Engineer: The target is a bacterial Mrr-like restriction system protein with an N-terminal domain of that family, and its sequence is: MLGLFVISRWRLKRAVRQVIAIFRQNSALDKKTAKTIDELGLKPRGFTEGMFRGRDFKPHALNALVKAGIIKGTGDGRLYLAEDALMASGIEGRIYPH

The starting minibinder is: PNLEGLSPEERQAVLDVGYEKFFQGIQALYAEYEASGGKMSKEEFVAKAVAIFEKNLGELEDEKKEFVKRLEAAPSVEEALKKAVLLYLLMVNQ

This is the structural model for those sequences.
């Protein structure tokens, strides 16, 4: 074994879907309805090296979605899901790219 | 990473490490770009991003070609970053 600390792609895939669902469930869908990480329950757990993190990969997925432009900031610490960017990304519909 | 002689489970474990190191490398590269104060060109950013892909995911030739194509087409470093992270997300969501 490579002795590595690895996030399983299946865990990341699930976490991406969970984060998207959380933003939709909270109606955090535009700058007006944006929510903080704390309000969304997405605060990271603090592990730094890919060690076991209590099996919660949602903060990692959030980070990747923000960097990809799927989740956007308001400039005041709140975030929202850019549904148009999500649709264009192909993440939810790999078989039907935009 | 060398994938020869690996079981399917071992191959996937090596690729998962490569995916994670690639993402970490891209984040570090963007931080270097931000610290440069605009001195790192888009072309330099893309060349370094491709090197990070080669280092960590070099066995994935088709994915590399798509990565290069998307980043070279990006109009800015910020758009190139978005495309690199998007490809990472697409690869891990297979």
């Amino acid at each position: 074994m490579l002795g590595l600390f690895v996030i399983s792609r299946w865990r990341l895939k699930r976490a991406v879907r969970q984060v998207i669902a959380i933003f939709r469930q909270n109606s955090a869908l535009d700058k007006k309805t944006a929510k903080t990480i704390d309000e969304l329950g997405l605060k990271p757990r603090g592990f730094t090296e890919g060690m076991f993190r209590g099996r919660d990969f949602k903060p990692h997925a959030l980070n990747a979605l923000v960097k990809a432009g799927i989740i956007k900031g308001t400039g005041d610490g709140r975030l929202y899901l850019a549904e148009d960017a999500l649709m264009a990304s192909g993440i939810e519909g790999r078989i039907y790219p935009h | 990473p060398n994938l020869e002689g690996l079981s399917p489970e071992e191959r996937q474990a090596v690729l998962d490490v490569g995916y994670e190191k690639f993402f970490q490398g891209i984040q570090a590269l963007y931080a270097e770009y931000e610290a440069s104060g605009g001195k790192m060109s888009k072309e330099e950013f893309v060349a370094k991003a491709v090197a990070i892909f080669e280092k960590n995911l070099g066995e994935l030739e088709d994915e590399k070609k798509e990565f290069v194509k998307r980043l070279e087409a990006a109009p800015s470093v910020e758009e190139a970053l978005k495309k690199a992270v998007l490809l990472y997300l697409l690869m891990v969501n297979q």

How does it sit?

Analyst: It uses helices 1 and 4. On helix 4, binder V85 and L89 rest against target A64, with L89 also reaching L65 and I91. Binder L86 and L90 touch target I91 too, while Y88 hydrogen-bonds to target H60. On helix 1, binder Q12, V17 and E20 lie along the target's N-terminal stretch, F23 meets target H60, A64 and K67, and Q27 hydrogen-bonds to target N63. All structures and binding changes here are computed from predicted interfaces, not measured.

Engineer: What happens when the binder takes D16I and L81E?

Analyst: The variant ranks worse. Binder D16 only grazes the target's V6 to R9 stretch, and L81 has no consistent partner. The variant cannot be placed reliably, so contacts offer no explanation. Removing an acid near target R9 might matter, but the changes cannot be separated.

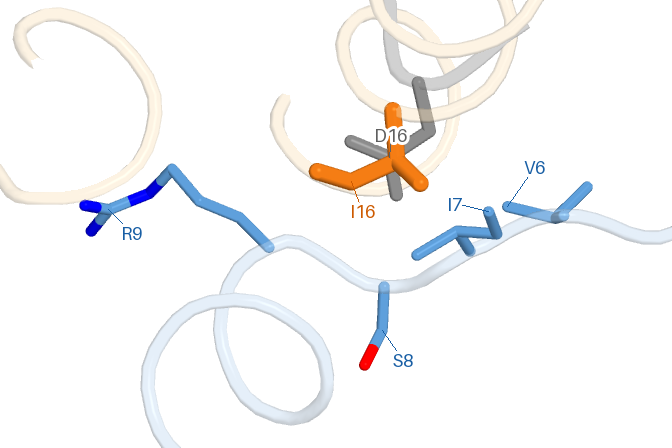
Binder D16I beside target V6, I7, S8 and R9, with the old side chain gray, the new one orange and target residues blue. Here and below, any dashes link polar atoms that lie close in one sampled model; the description keeps to bonds found in a majority of the models.

Engineer: And L86V with Q94N?

Analyst: That brings a large predicted gain and becomes the template. The smaller V86 keeps target S89 and trades I91 for A68. At the binder's tail, Q94 only brushes target R9 and K13, whereas N94 hydrogen-bonds to R9 through its backbone. Binder L90 also picks up target R94. Shorter side chains may let helix 4 settle more comfortably, though the credit belongs to the pair.

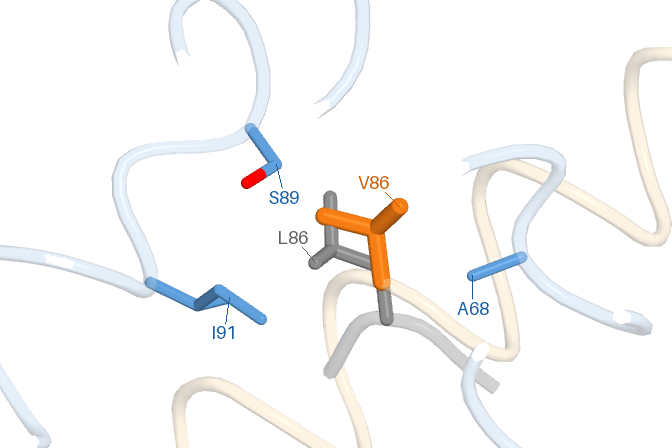
Binder L86V with target A68, S89 and I91.

Engineer: How about E20I and V86D?

Analyst: The modelled interface deteriorates, and the binder adopts a different pose. Binder I20 lies against target H60 and N63, where E20 has only faint contacts. D86 leaves target A68 and S89 to hydrogen-bond with the backbone of D76 and G77. A carboxylate plausibly fits poorly against a small nonpolar residue like A68, and new hydrogen bonds elsewhere need not mean a better design.

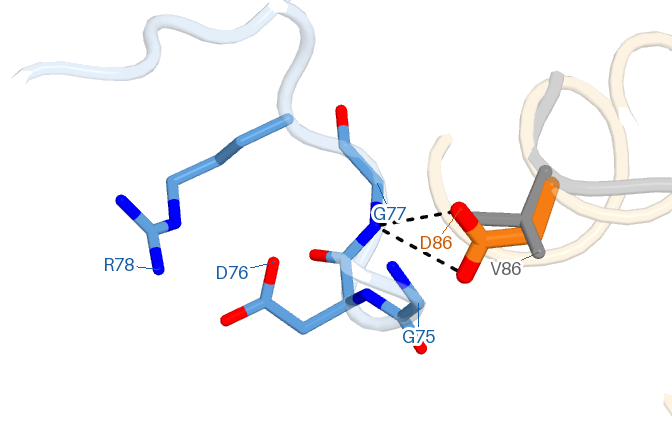
Binder V86D with target G75, D76, G77 and R78, the old binder laid onto the new pose.

Engineer: What do D16E and V86I do?

Analyst: The ranking is essentially unchanged, so the template stays. The longer binder E16 reaches target S8 and R9, hydrogen-bonding to the R9 backbone. I86 touches target A68 and S89 just as valine does. Both changes preserve the side chain's chemistry, which may be why they are tolerated.

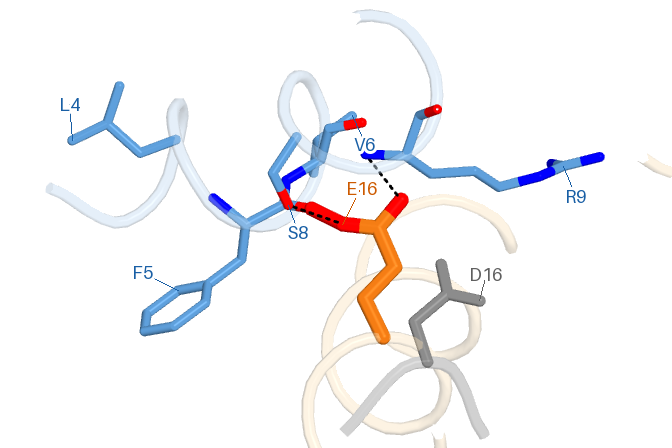
Binder D16E near target L4, F5, V6, S8 and R9.

Engineer: Where do Q27V and L90H leave things?

Analyst: They are expected to reduce affinity. Binder V27 still touches target K67, but its side chain cannot hydrogen-bond to N63. H90 keeps target I91 and bonds to the S89 backbone, while losing R94. Either the missing amide or a more polar ring beside I91 could be responsible.

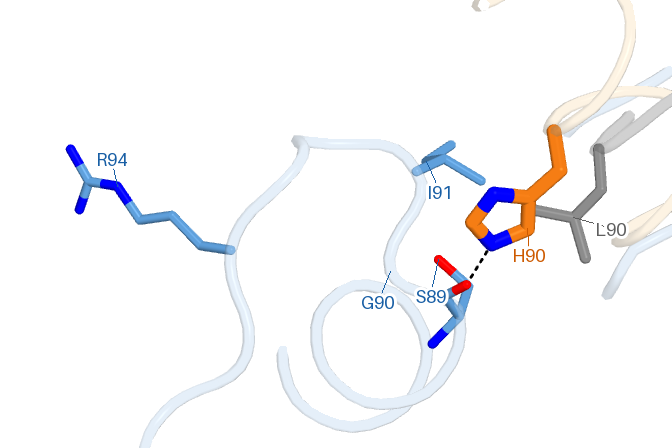
Binder L90H among target S89, G90, I91 and R94.

Engineer: What about L81F alone?

Analyst: It ranks better and joins the template. Binder L81 hardly reaches target K67, but phenylalanine packs against it. Lysine has a long hydrocarbon stem that can lie along an aromatic face. Binder Q27 also gains a hydrogen bond to K67, suggesting that the ring helps position the lysine, and binder L89 regains target L65.

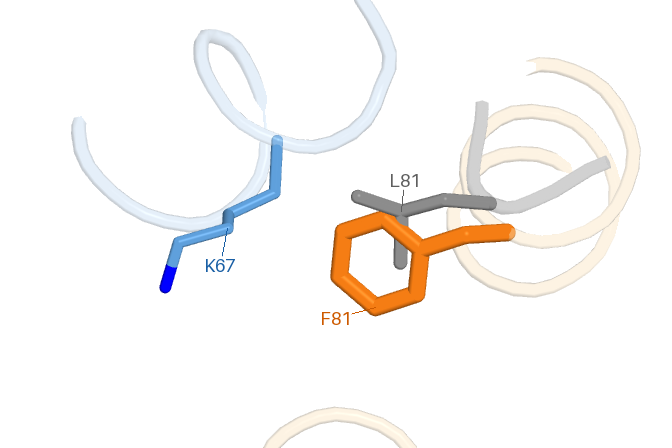
Binder L81F beside target K67.

Engineer: Suppose we make F81W and L90Y.

Analyst: The predicted loss is large. Binder W81 still lies on target K67, but Y90 gives up target I91 and touches Y96, keeping G90. Binder Q27 loses its bond to target N63, and Q12 its packing on R9. The bulkier rings may displace the helices, though either could be the cause.

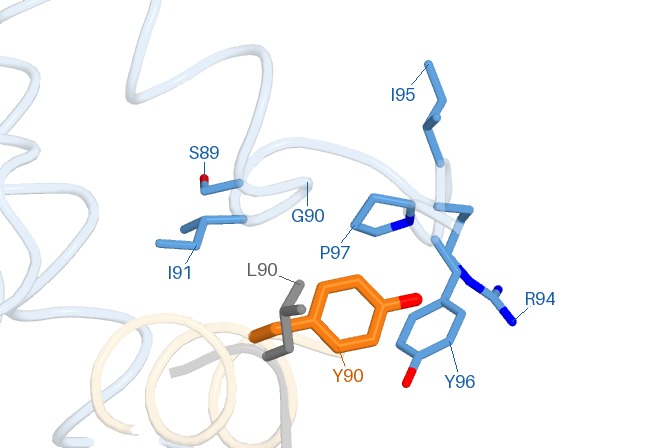
Binder L90Y with target S89, G90, I91 and R94 through P97.

Engineer: How do V85L and L89F fare?

Analyst: They are far inferior by the score, with no dependable pose. In the template, binder V85 fits against target A64, K67 and A68, and L89 against A64, L65 and I91. Small alanines let a helix approach closely, so enlarging both side chains probably overfills this patch.

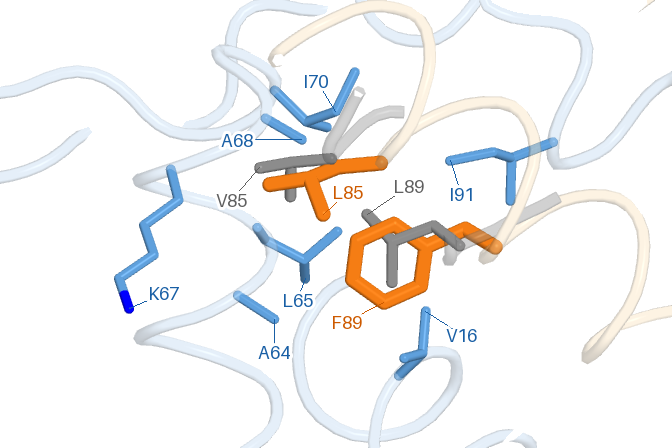
Binder V85L and L89F with target V16, A64, L65, K67, A68, I70 and I91.

Engineer: And Q12L together with L89I?

Analyst: This variant ranks worse. Binder L12 cannot make glutamine's hydrogen bond to target R9 and scarcely touches it, although binder D16 gains a salt bridge there. I89 keeps leucine's partners, target A64, L65 and I91. The lost hydrogen bond is a possible cause, as is isoleucine's branching close to the backbone, which changes its fit.

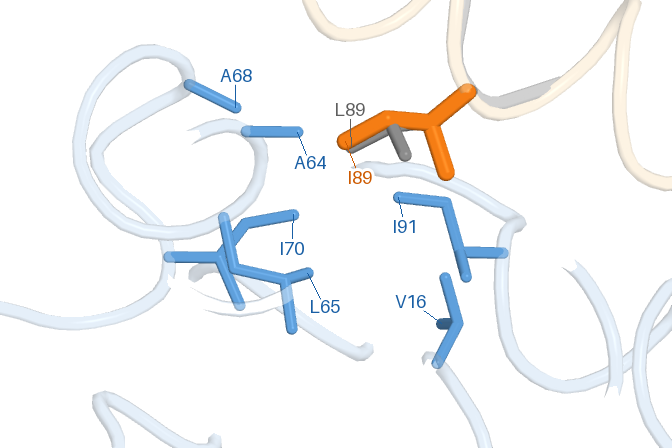
Binder L89I among target V16, A64, L65, A68, I70 and I91.

Engineer: What does N93M do by itself?

Analyst: The predicted affinity holds about level, and the change is not kept. Binder M93 preserves the backbone hydrogen bond to target K13 and extends onto L12, V16, I91, R94 and I95. That largely hydrophobic surface suits methionine, but binder Q12, V86 and Y88 lose packing elsewhere, perhaps cancelling the benefit.

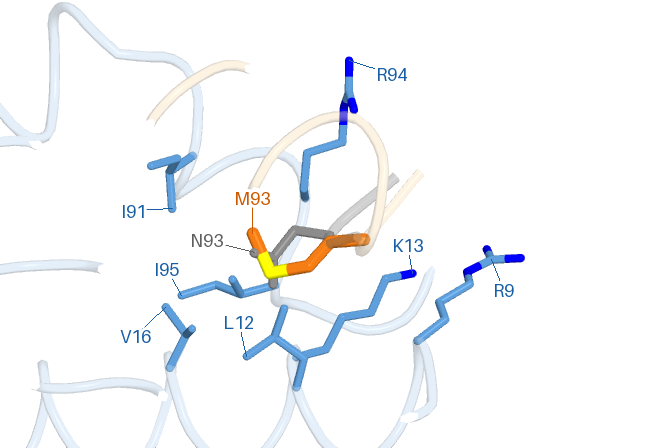
Binder N93M with target R9, L12, K13, V16, I91, R94 and I95.

Engineer: What comes of D16N and Q27R?

Analyst: The modelled interface deteriorates sharply, and the binder's placement becomes uncertain. Binder Q27 hydrogen-bonds to target N63 and K67 in the template, so arginine would put a positive charge beside a lysine. N16 also removes a negative charge near target R9. Both look electrostatically unfavorable, but that is an inference.

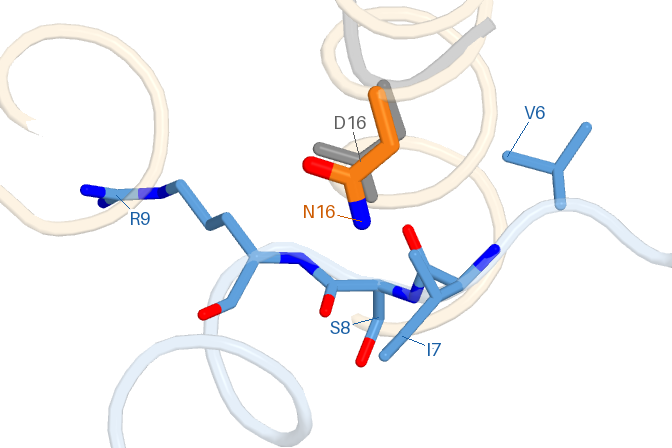
Binder D16N near target V6, I7, S8 and R9, the variant laid onto the earlier design's pose.

Engineer: And if Q27V is paired with L89V?

Analyst: That ranks far worse. Binder V27 touches target K67 but loses the hydrogen bonds to it and to N63. The shorter V89 keeps target I91 and meets V16, leaving A64 and L65. Both polar anchoring and central packing appear to suffer.

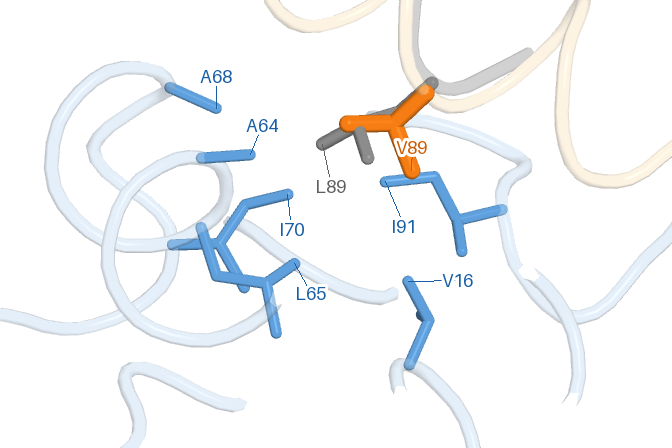
Binder L89V with target V16, A64, L65, A68, I70 and I91.

Engineer: What is the effect of Q12R and E20A?

Analyst: A predicted loss. Binder R12 replaces a hydrogen bond to target R9 with a like charge close to it. A20 loses glutamate's bond to target H60 and its contact with I7, touching L4 and V6 instead. Repulsion and the missing bond could each contribute.

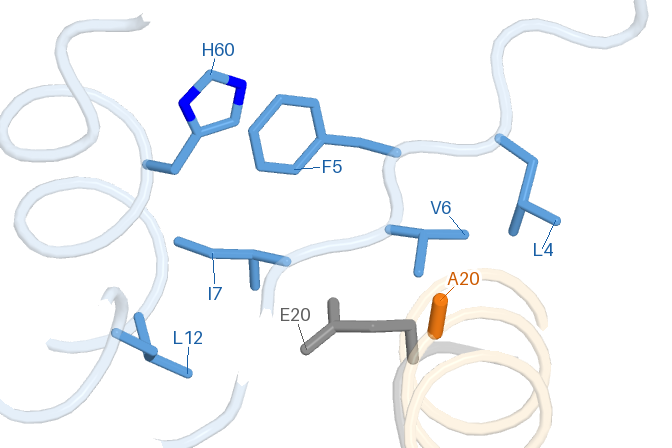
Binder E20A with target L4, F5, V6, I7, L12 and H60.

Engineer: How about Q12E with N93L?

Analyst: The score barely moves, and the template stands. Binder E12 and D16 both form salt bridges with target R9, while L93 covers target L12, K13, V16 and I95. However, the backbone bond to K13 disappears, as do binder E20's bond to target H60 and some helix 4 packing. The gains and losses seem to balance.

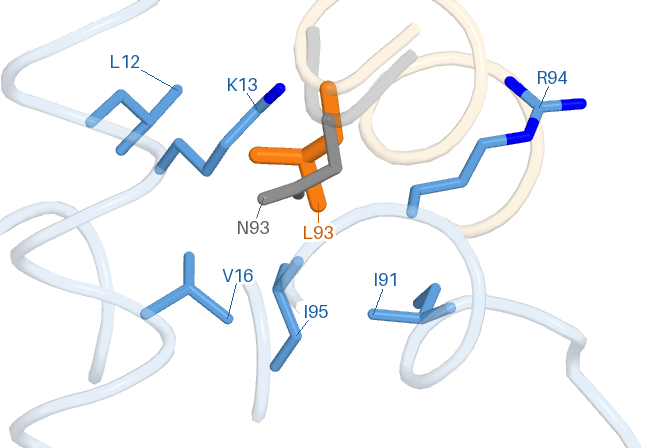
Binder N93L with target L12, K13, V16, I91, R94 and I95.

Engineer: What if N93G removes that side chain?

Analyst: It ranks about the same and is not adopted. Binder G93 only skims target R9 and K13, without the backbone hydrogen bond, and binder V86, L89 and L90 shed some packing. The contacts do not explain this tolerance, but asparagine seems dispensable here.

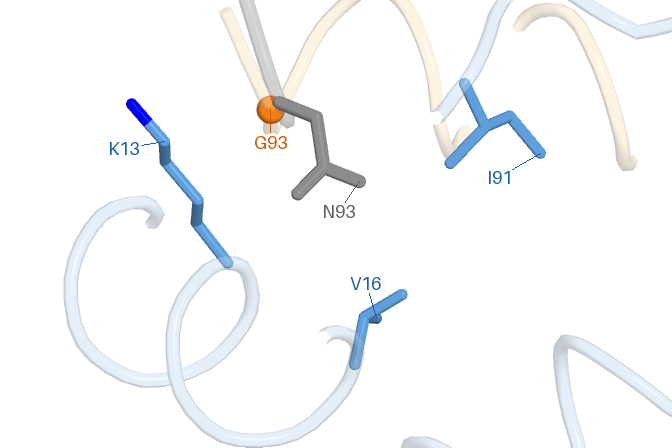
Binder N93G near target K13, V16 and I91.

Engineer: What follows from D16K and L90D?

Analyst: They are expected to reduce affinity greatly, and no reliable pose emerges. Binder K16 would bring positive charge toward target R9. D90 would put a carboxylate where leucine covers target G90 and I91, and shielding a charge from water is costly. Either mismatch could account for the result.

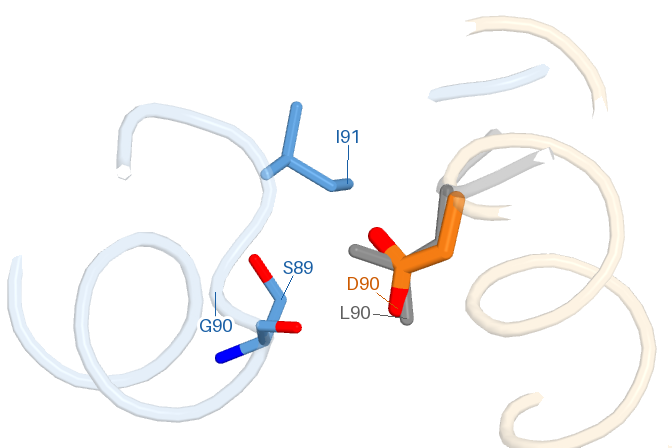
Binder L90D with target S89, G90 and I91, the variant laid onto the earlier design's pose.

Engineer: And Y19R combined with N93M?

Analyst: The modelled interface improves, and both changes enter the template. Binder Y19 has no lasting contact, whereas R19 hydrogen-bonds to the backbone of target I7 and lies against R9. Arginine's reach and hydrogen-bond donors suit an exposed loop backbone, even near another arginine. M93 keeps the backbone bond to target K13 and adds V16 and I91. Binder D16 and V92 also gain hydrogen bonds to target R9. Since N93M alone is neutral on the same template, Y19R probably drives the gain, possibly with help from methionine.

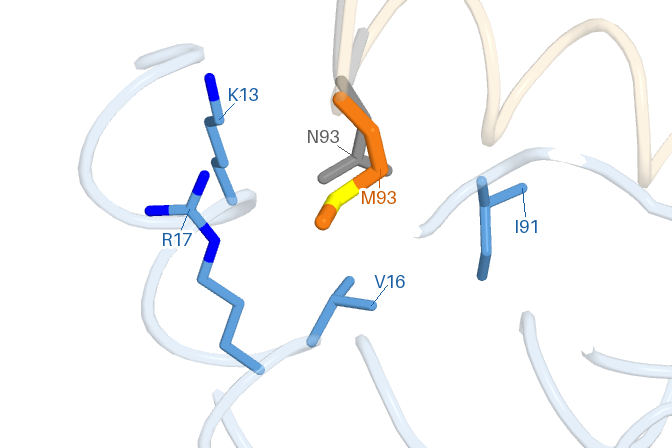
Binder N93M with target K13, V16, R17 and I91.

Engineer: Which design is best overall?

Analyst: The one carrying Y19R, L81F, L86V, N93M and Q94N. It ranks far better than the start and has a confident predicted interface. Its sequence is: PNLEGLSPEERQAVLDVGREKFFQGIQALYAEYEASGGKMSKEEFVAKAVAIFEKNLGELEDEKKEFVKRLEAAPSVEEAFKKAVVLYLLMVMN

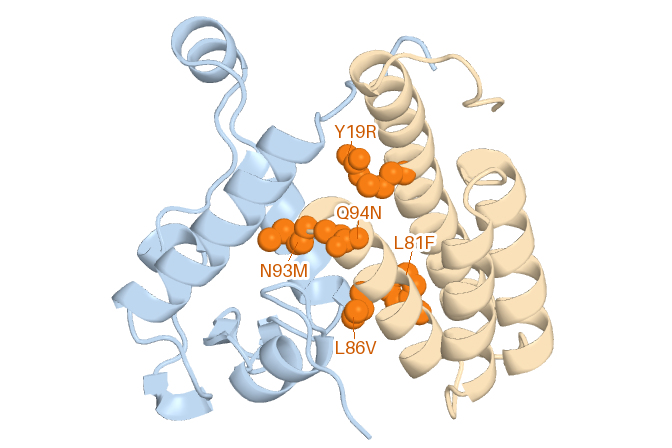
The whole final complex, target pale blue and binder pale orange, with side chains that differ from the start as orange spheres.

Engineer: So what does this target want from a binder?

Analyst: The predictions favor a closely fitted hydrophobic helix over target A64, L65, A68 and I91, with valine at binder position 85 and leucine at 89 and 90. Valine or isoleucine suits 86, and phenylalanine at 81 covers target K67. Position 93 is permissive.

Around that core, they favor polar partners: binder Q27 for target N63 and K67, E20 and Y88 for H60, and R19 for the I7 backbone. Near target R9, they favor an acid at binder 16, glutamine or glutamate at 12, and the backbone contact made by N94.

They disfavor resizing or reshaping 85 and 89, charge at 86 or 90, rings at 90, losing the amide at 27, and positive charge at 12 or 16. These cautions come from paired changes, so each is less certain than the overall pattern.